The starting design was a 64-residue minibinder set against a bacterial ArsR family transcriptional regulator, which it touched with three helices and the loops between them. All structures and binding changes described here were predicted by a computational model, and none was observed in an experiment.

Target sequence: MRQLVRTTKAIADESRIRILGALRSRELCVCQLIELLGLAPSTVSKHLSILKNARLVNSRKQGRWMYYRLAGEDAPEAIKTALAWVLSSLADKHRTVEDEQRLIEILKIDPEILCSRQAQTDRCEARV

Starting binder sequence: PPRLIDLSEEELMERIDDESYDEIMEQLARELAEEGVAPEGPPGAPYSMDDYLDAIEEYKRRNQ

Folding the sequences together gives this model.
């Protein structure tokens, strides 16, 4: 009962739908998603946490970086159905095509370099 | 009254949504700091919920 509500609320956000679409064909690290969305790092981190809490995505650490992927075959059937619906609804949309094109370029950048650039930009004004 | 760091992972995750996320993350940071535990994560990036969950597990390991 509450899981259904959590899942539907997680889907009801444009940025989170874009994240799900971007993850269709591959894992992405948080830095690649920040680059794609152009949102504040904390906002992207929030979206990813909400998606994971709703069981729509899974994460893994590799070194010091977090990678995300869509929930897999071991996910509840309701989750797999919701993902299938979202992804089929996104097919051939202008935004989906644009995001995929940008991802092709983003994926050419070494993740270590990309994440370092974002950390430097983010901290130029902030001090702890 | 139980602190957020003393909840089970399921109980904690039940409280998180678009409206509560920032407050919960701030409270987790405060509660962990009281116990001398800090999350770990990439430099310059905000800590993820998983980073806080790892820190909570460390806190629980120390205090059992």
């Amino acid at each position: 009962m509450r899981q259904l509500v959590r899942t539907t609320k997680a889907i009801a956000d444009e940025s989170r739908i874009r994240i799900l679409g971007a993850l269709r064909s591959r894992e992405l690290c948080v830095c690649q998603l920040i680059e794609l969305l152009g949102l504040a790092p904390s906002t992207v981190s929030k979206h990813l946490s909400i998606l994971k809490n709703a069981r729509l995505v899974n994460s893994r650490k590799q070194g010091r970086w977090m990678y995300y992927r869509l929930a897999g075959e071991d996910a509840p059937e309701a989750i797999k159905t919701a993902l299938a619906w979202v992804l089929s609804s996104l097919a051939d949309k202008h935004r989906t095509v644009e995001d995929e094109q940008r991802l092709i370029e983003i994926l050419k950048i070494d993740p270590e370099i990309l994440c370092s650039r974002q950390a430097q930009t983010d901290r130029c004004e902030a001090r702890v | 009254p139980p602190r957020l760091i003393d909840l089970s992972e399921e109980e904690l995750m039940e409280r998180i949504d678009d409206e509560s996320y920032d407050e919960i993350m701030e409270q987790l940071a405060r509660e962990l700091a009281e116990e001398g535990v800090a999350p770990e994560g990439p430099p310059g990036a905000p800590y993820s919920m998983d980073d806080y969950l790892d820190a909570i597990e460390e806190y629980k390991r120390r205090n059992q």

On the binder's first helix, Glu14 formed salt bridges with target Arg2 and Arg6, while Met13 lay against target Asn53 and hydrogen-bonded to it through the backbone. Binder Asp18 and Tyr21 met the area around target Lys46. In a long binder loop, Pro42 rested on target Trp65, Pro43 on target Arg64, and Pro46 on target Pro41 and Ser42. The third helix paired Asp50 with target Lys52, and Asp51 and Asp54 with target Lys61.

The first mutant, Asp18Trp/Ser48Thr/Asp51Tyr, was predicted to bind far more tightly than the start. Loop residue 18 gave up a salt bridge to target Arg16 and a backbone hydrogen bond to Lys46, and its new indole lay across target Thr43, Lys46, His47 and Ile50. Where Ser48 had only grazed the surface, Thr48 met target Val30 and hydrogen-bonded to Tyr68. Residue 51 traded its salt bridge for packing against target Met66 and hydrogen bonds to the backbone of Arg64 and Met66.

The binder also shifted, bringing its Tyr21 to target Ser45, its Pro46 to target Val30 and its Asp22 into a salt bridge with target Lys46. Burying aromatic surface may have been worth more than the lost charge pairs, but no single edit could be credited. This mutant became the parent, the running best on which further edits were made.

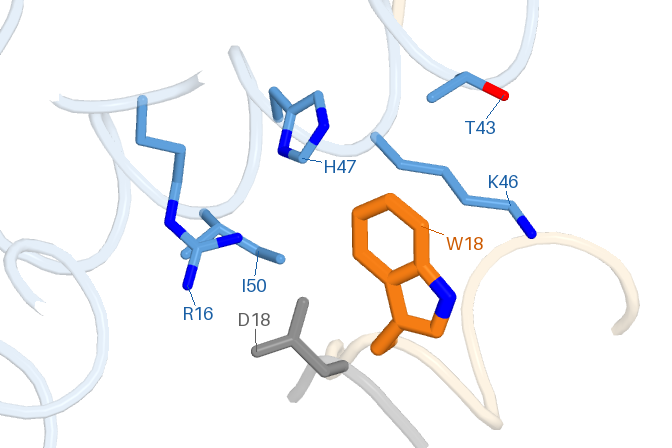
Asp18Trp, with the old side chain in gray, the new one in orange, and target Arg16, Thr43, Lys46, His47 and Ile50 in blue. In every panel, a dashed line is a polar contact in that particular model; the text goes by what most predictions agree on, which may be fewer bonds.

With Tyr21Asn, on the second helix, the modelled interface improved. The tyrosine had leaned on target Ser45, Lys46 and Ser49; asparagine stayed against Lys46 and made a hydrogen bond to Ser49. A short amide probably suited this polar patch better than a bulky ring. Elsewhere, the backbone of binder Ile16 gained a hydrogen bond to target Asn53, while Trp18 left target Ile50 and Tyr51 lost its bond to target Arg64. The edit was carried forward in the new parent.

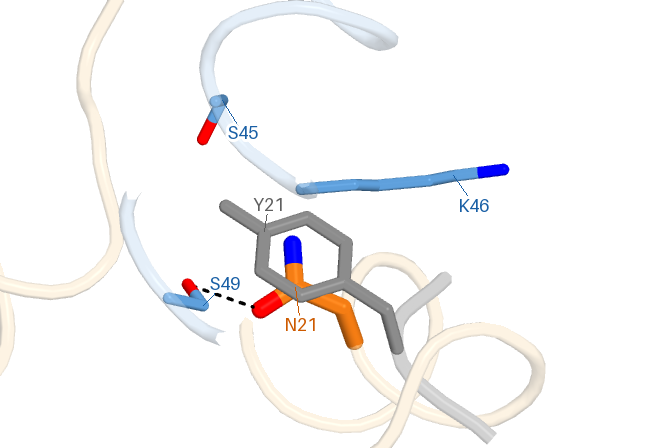
Tyr21Asn beside target Ser45, Lys46 and Ser49.

Pro42Ile/Pro46Leu/Asp54Tyr was predicted to bind far worse than this parent, and could not be placed reliably on the target. In the parent, Pro42 lay on target Arg64 and Trp65, Pro46 on target Val30, Ile34 and Pro41, and Asp54 paired with target Lys61. A looser loop and a lost charge pair could both have contributed. The edits were dropped.

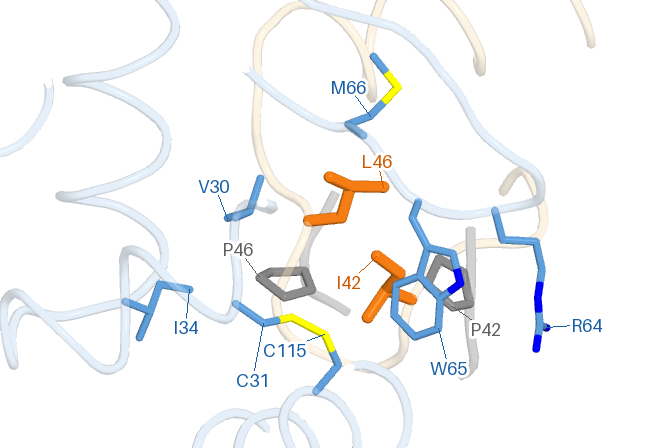
Pro46Leu and Pro42Ile among target Val30, Ile34, Arg64 and Trp65.

The predicted effect of Pro43Glu was strongly negative. This loop proline only skimmed target Arg64, Glu112, Cys115 and Ser116, and glutamate was similarly peripheral, forming no salt bridge with Arg64. Binder Trp18 and Glu40 found new contacts, but Met13 and Ile16 lost their hydrogen bonds to target Asn53, and Glu14 lost target Arg6. The proline may have mattered through loop shape, helping to seat the rest of the binder. The parent was kept.

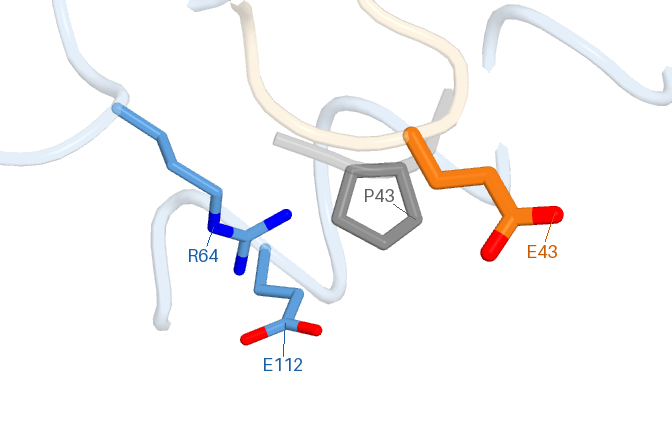
Pro43Glu near target Arg64 and Glu112.

Ala38Glu was predicted to bind much more weakly and was not retained. Neither side chain at this loop position held a lasting contact with the target, so local contacts did not explain the result. Farther away, binder Met13 came off target Asn53 and Glu14 lost target Arg2, although binder Trp18 and Asn21 picked up contacts.

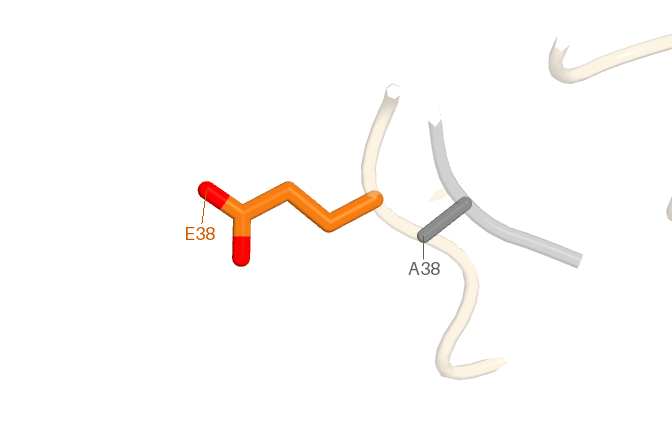
Ala38Glu, with no target residue close enough to be drawn.

Under Glu14Arg/Asp50Tyr/Tyr51His the modelled interface deteriorated sharply, leaving no dependable pose. Arginine put a positive charge where Glu14 had paired with target Arg2 and Arg6. Tyrosine replaced the Asp50 carboxylate that had linked target Lys52, Ser59 and Tyr68, and histidine shortened the side chain that had reached target Met66. Any of these could have been costly, and none was kept.

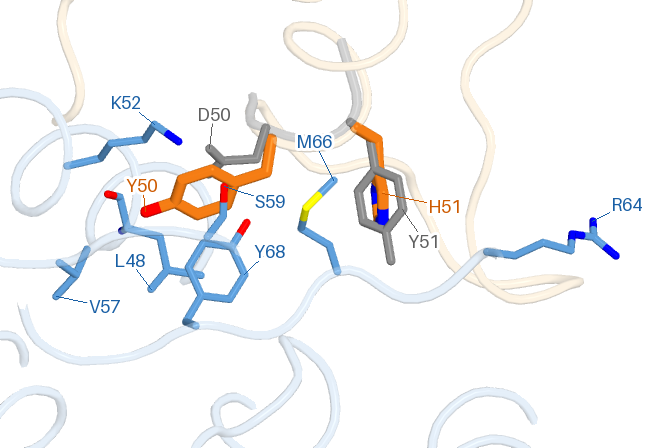
Asp50Tyr and Tyr51His laid onto the parent's pose, with target Lys52, Ser59, Met66 and Tyr68.

Met13Ser/Tyr47Trp/Thr48Val was predicted to bind much worse. Ser13 hydrogen-bonded to target Asn53 but lacked methionine's packing. Trp47, replacing a lightly engaged tyrosine, reached target Asp122 and made a backbone hydrogen bond to Ser45. Val48 still touched target Val30 and Ser45 but had no hydroxyl for Tyr68. Binder Trp18 left target Thr43 and Lys46, and new polar contacts, including a salt bridge from binder Asp17 to target Arg6, apparently did not make up for the losses. The parent stood.

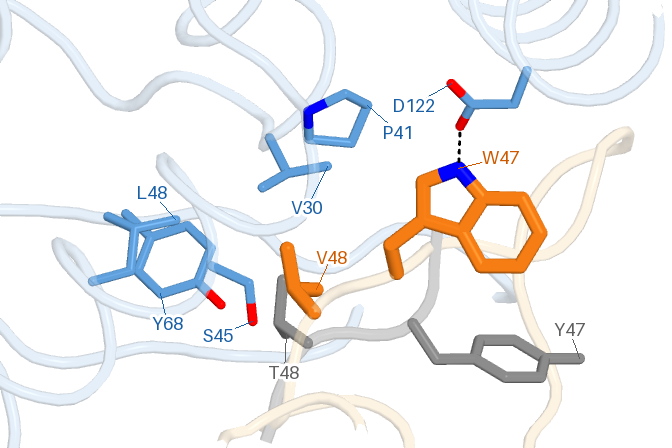
Thr48Val and Tyr47Trp with target Val30, Ser45, Tyr68 and Asp122.

For Tyr47Phe, the predicted effect was large and negative. Both rings merely brushed target Ser45, so the direct contacts gave no reason for the hydroxyl to matter. Binder Trp18 lost target Thr43, and the backbone of binder Gly41 lost its hydrogen bond to target Arg64. The hydroxyl may have supported the binder's own loop, though that was only an inference. Tyrosine stayed.

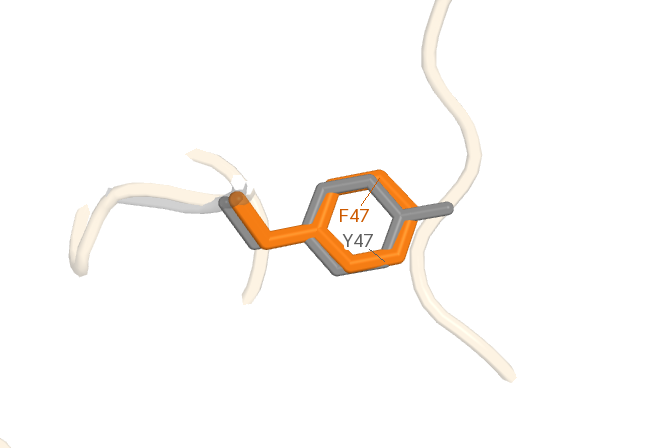
Tyr47Phe, with no target residue near enough to be shown.

Pro42Asn was predicted to bind far more weakly, with no trustworthy placement, and was discarded. The proline ring had rested against target Arg64 and Trp65. Proline stacks well on aromatic side chains and restrains the backbone, and a more flexible, polar asparagine probably did neither job as well.

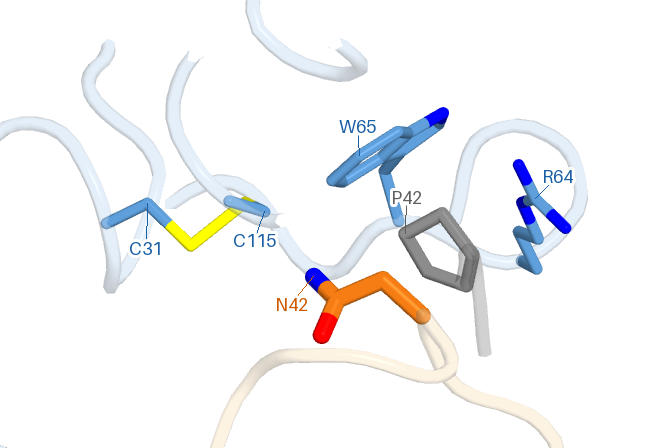
Pro42Asn beside target Cys31, Arg64, Trp65 and Cys115.

With Glu14Gln the modelled interface deteriorated severely, and the binder no longer settled in a clear position. Glutamine is about the size of glutamate but cannot form its salt bridges with target Arg2 and Arg6. This single edit therefore pointed to the negative charge itself as the important feature, and the parent kept it.

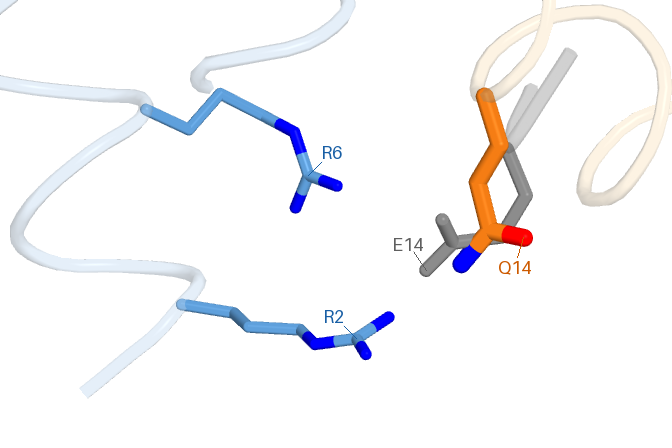
Glu14Gln with target Arg2 and Arg6.

Pro46Leu, this time on its own, had a strongly negative predicted effect. Proline had nestled against target Val30, Ile34 and Pro41, whereas leucine held no persistent contact. Binder Asn21 gained a hydrogen bond to target Ser45, but binder Glu14, Ile16 and Trp18 lost their links to target Arg6, Asn53 and Thr43, respectively. Being nonpolar was apparently not enough, and the compact ring or its hold on the backbone seemed to matter. The parent was unchanged.

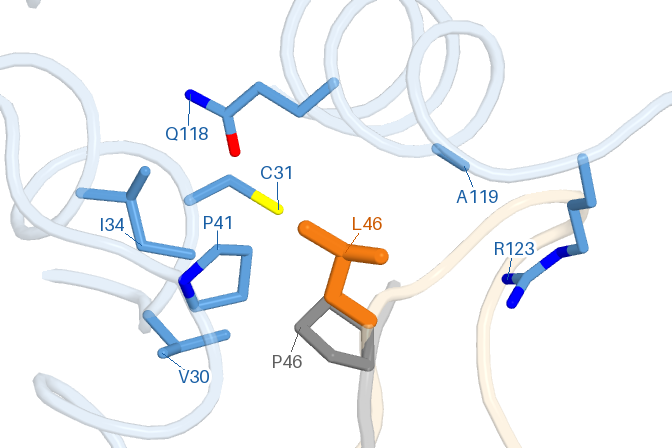
Pro46Leu with target Val30, Cys31, Ile34 and Pro41.

Glu14Lys/Asp17Glu/Ala45Leu was predicted to bind far worse and gave no reliable complex. Lysine reversed the charge facing the target arginines, a likely liability given the glutamine result. In the binder's loops, Asp17 had only grazed target Ile50, while Ala45 had sat against target Cys115, where leucine may have been too large. Their shares could not be separated, and all were dropped.

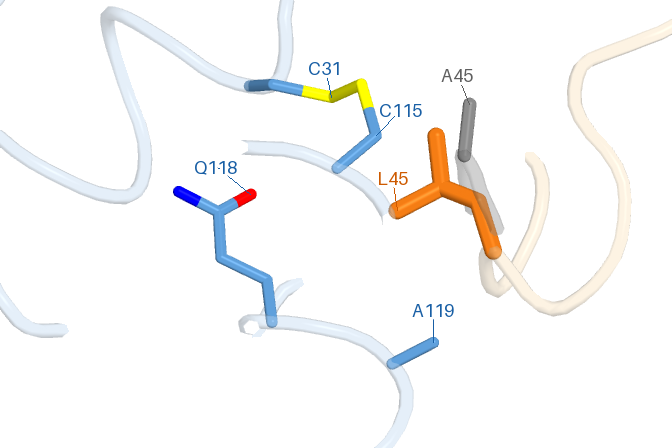
Ala45Leu near target Cys31, Cys115, Gln118 and Ala119.

In Pro42Phe/Tyr47Ala/Asp50Glu the modelled interface deteriorated greatly, and the binder's position became uncertain. The mutant lacked both the proline on target Trp65 and the tyrosine near target Ser45, each already sensitive to a single edit. Glutamate kept the charge at position 50, but its extra methylene may have misaligned the carboxylate with target Lys52, Ser59 and Tyr68. That possibility was not isolated, and the mutant was set aside.

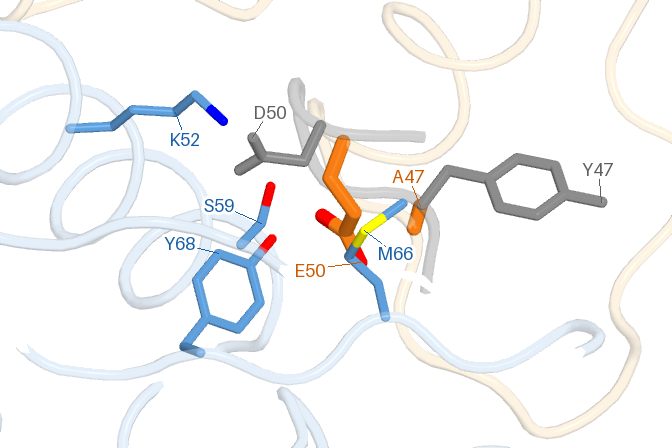
Asp50Glu and Tyr47Ala laid onto the parent's pose, with target Lys52, Ser59, Met66 and Tyr68.

Met13Glu/Pro42Glu/Pro46Gln was predicted to bind much more weakly, without a convincing pose. Three nonpolar side chains, which had lain on target Asn53, on Arg64 and Trp65, and on the Val30 patch, became charged or polar. Such groups are costly to strip of water, and removing two prolines probably loosened the loop as well. None of the edits went forward.

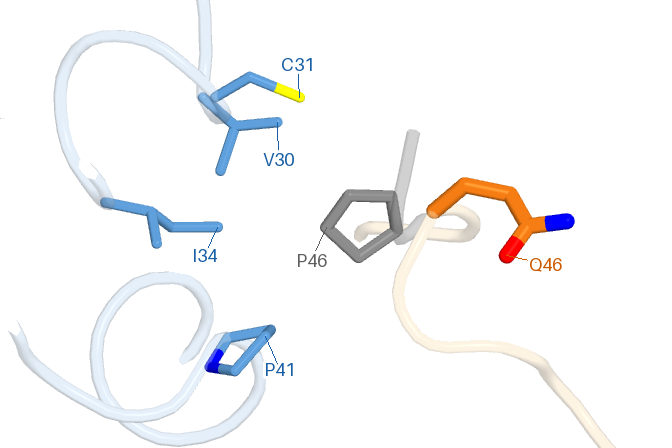
Pro46Gln laid onto the parent's pose, beside target Val30, Cys31, Ile34 and Pro41.

The predicted effect of Asn21Gln was sharply negative, and no clear binding position emerged. Asparagine had fitted against target Lys46 while hydrogen-bonding to Ser49. Glutamine offered the same amide one carbon farther out, which suggested that reach mattered as well as hydrogen-bonding ability. Asparagine was retained.

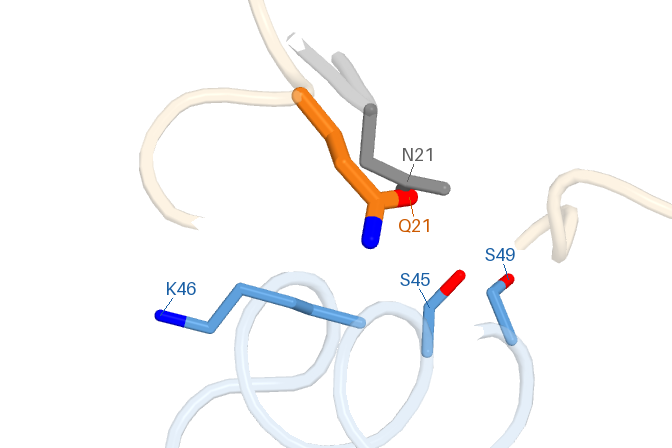
Asn21Gln with target Ser45, Lys46 and Ser49.

Glu14Tyr/Thr48Asn/Asp50Asn was predicted to bind far worse and could not be positioned with any certainty. It neutralized two acids, one paired with target Arg2 and Arg6 and the other with target Lys52. It also removed the threonine that had combined packing on target Val30 and Ser45 with a hydrogen bond to Tyr68. The lost charge at position 14 might have sufficed, so the other edits could not be judged. The parent remained.

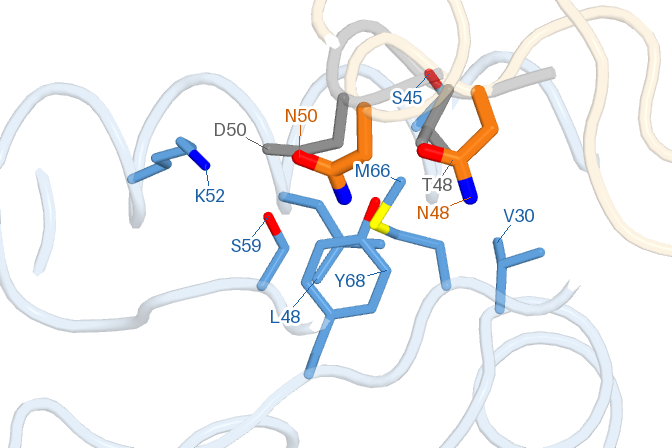
Asp50Asn and Thr48Asn laid onto the parent's pose, among target Val30, Ser45, Lys52, Ser59 and Tyr68.

With Asn21Glu the modelled interface deteriorated badly, to the point that the pose was in doubt. A carboxylate could in principle have paired with target Lys46, but binder Asp22 already did so in the parent. Like glutamine, glutamate was probably too long to reproduce the hydrogen bond to target Ser49, and it added an acid to an already acidic stretch of the binder. The edit was rejected.

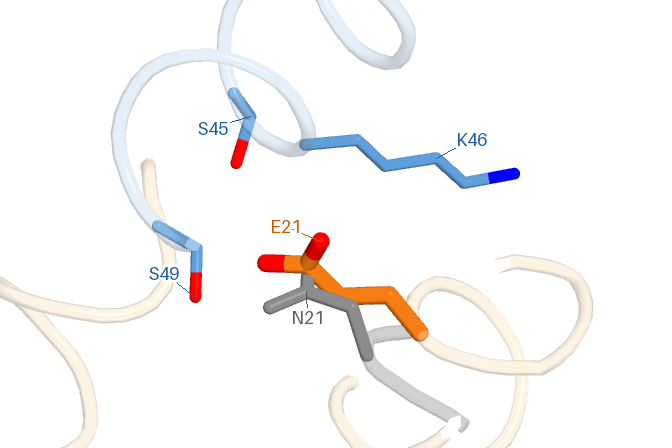
Asn21Glu next to target Ser45, Lys46 and Ser49.

For Glu14Tyr/Glu40Leu/Pro42Ser the predicted effect was again strongly negative, with no dependable placement. Binder Glu40 had made only slight contact with target Arg64, but the other two edits removed the salt bridges to target Arg2 and Arg6 and the ring resting on target Trp65. Those two were the likelier causes, given the single edits at both positions. The mutant was not kept.

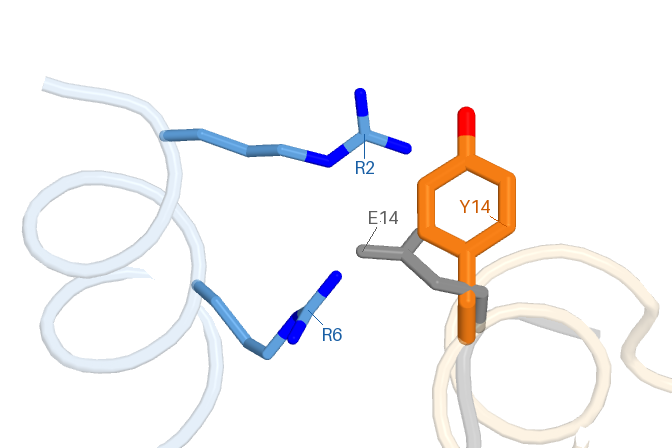
Glu14Tyr laid onto the parent's pose, facing target Arg2 and Arg6.

Asn21Leu/Ala45Phe/Pro46Tyr was predicted to bind far more weakly and yielded no well-defined complex. Leucine's side chain could not hydrogen-bond to target Ser49. Two large aromatic rings replaced the small residues that had fitted against target Cys115 and against Val30, Ile34 and Pro41, and may have crowded the loop off the surface. These edits were dropped too.

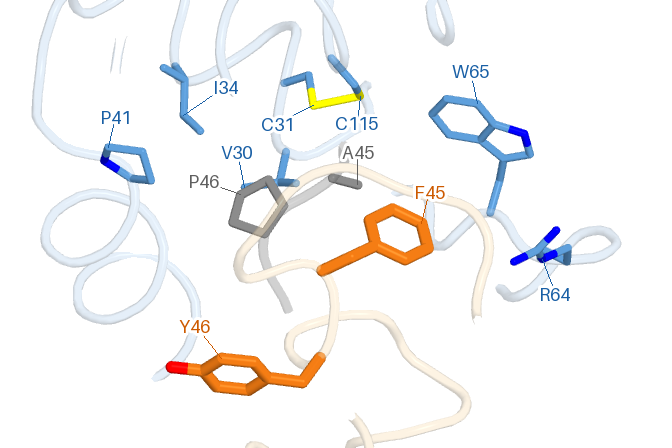
Pro46Tyr and Ala45Phe laid onto the parent's pose, with target Val30, Ile34, Pro41 and Cys115.

The best design overall was the second mutant, carrying Asp18Trp/Tyr21Asn/Ser48Thr/Asp51Tyr. It was predicted to bind far more tightly than the start, and its interface was modelled with confidence.

Final binder sequence: PPRLIDLSEEELMERIDWESNDEIMEQLARELAEEGVAPEGPPGAPYTMDYYLDAIEEYKRRNQ

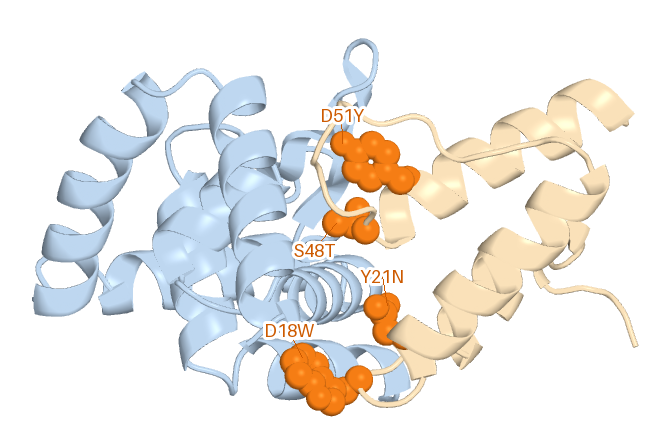
The whole final complex, with the target in pale blue, the binder in pale orange and the side chains that differ from the start as orange spheres.

Against this target, the predictions favored binder acids facing basic residues: Glu14 at target Arg2 and Arg6, Asp22 at Lys46, Asp50 at Lys52 and Asp54 at Lys61. Of these, only Glu14 was tested alone. They also favored, as a set, Trp18 across target Thr43, Lys46 and His47, Thr48 between target Val30 and Tyr68, and Tyr51 on target Met66. At binder position 21 they preferred a short, neutral amide bonded to target Ser49, while binder Met13 and Ile16 held target Asn53.

In the binder's long loop, the predictions favored compact, rigid residues, with Pro42 on target Trp65 and Pro46 on the nonpolar patch around target Val30. They argued against neutralizing or reversing the charge at position 14, lengthening residue 21, or replacing the loop prolines. They also warned against treating binder Ala38, Pro43 and Tyr47 as free to change: these hardly met the target, yet a single edit at each was predicted to weaken binding greatly.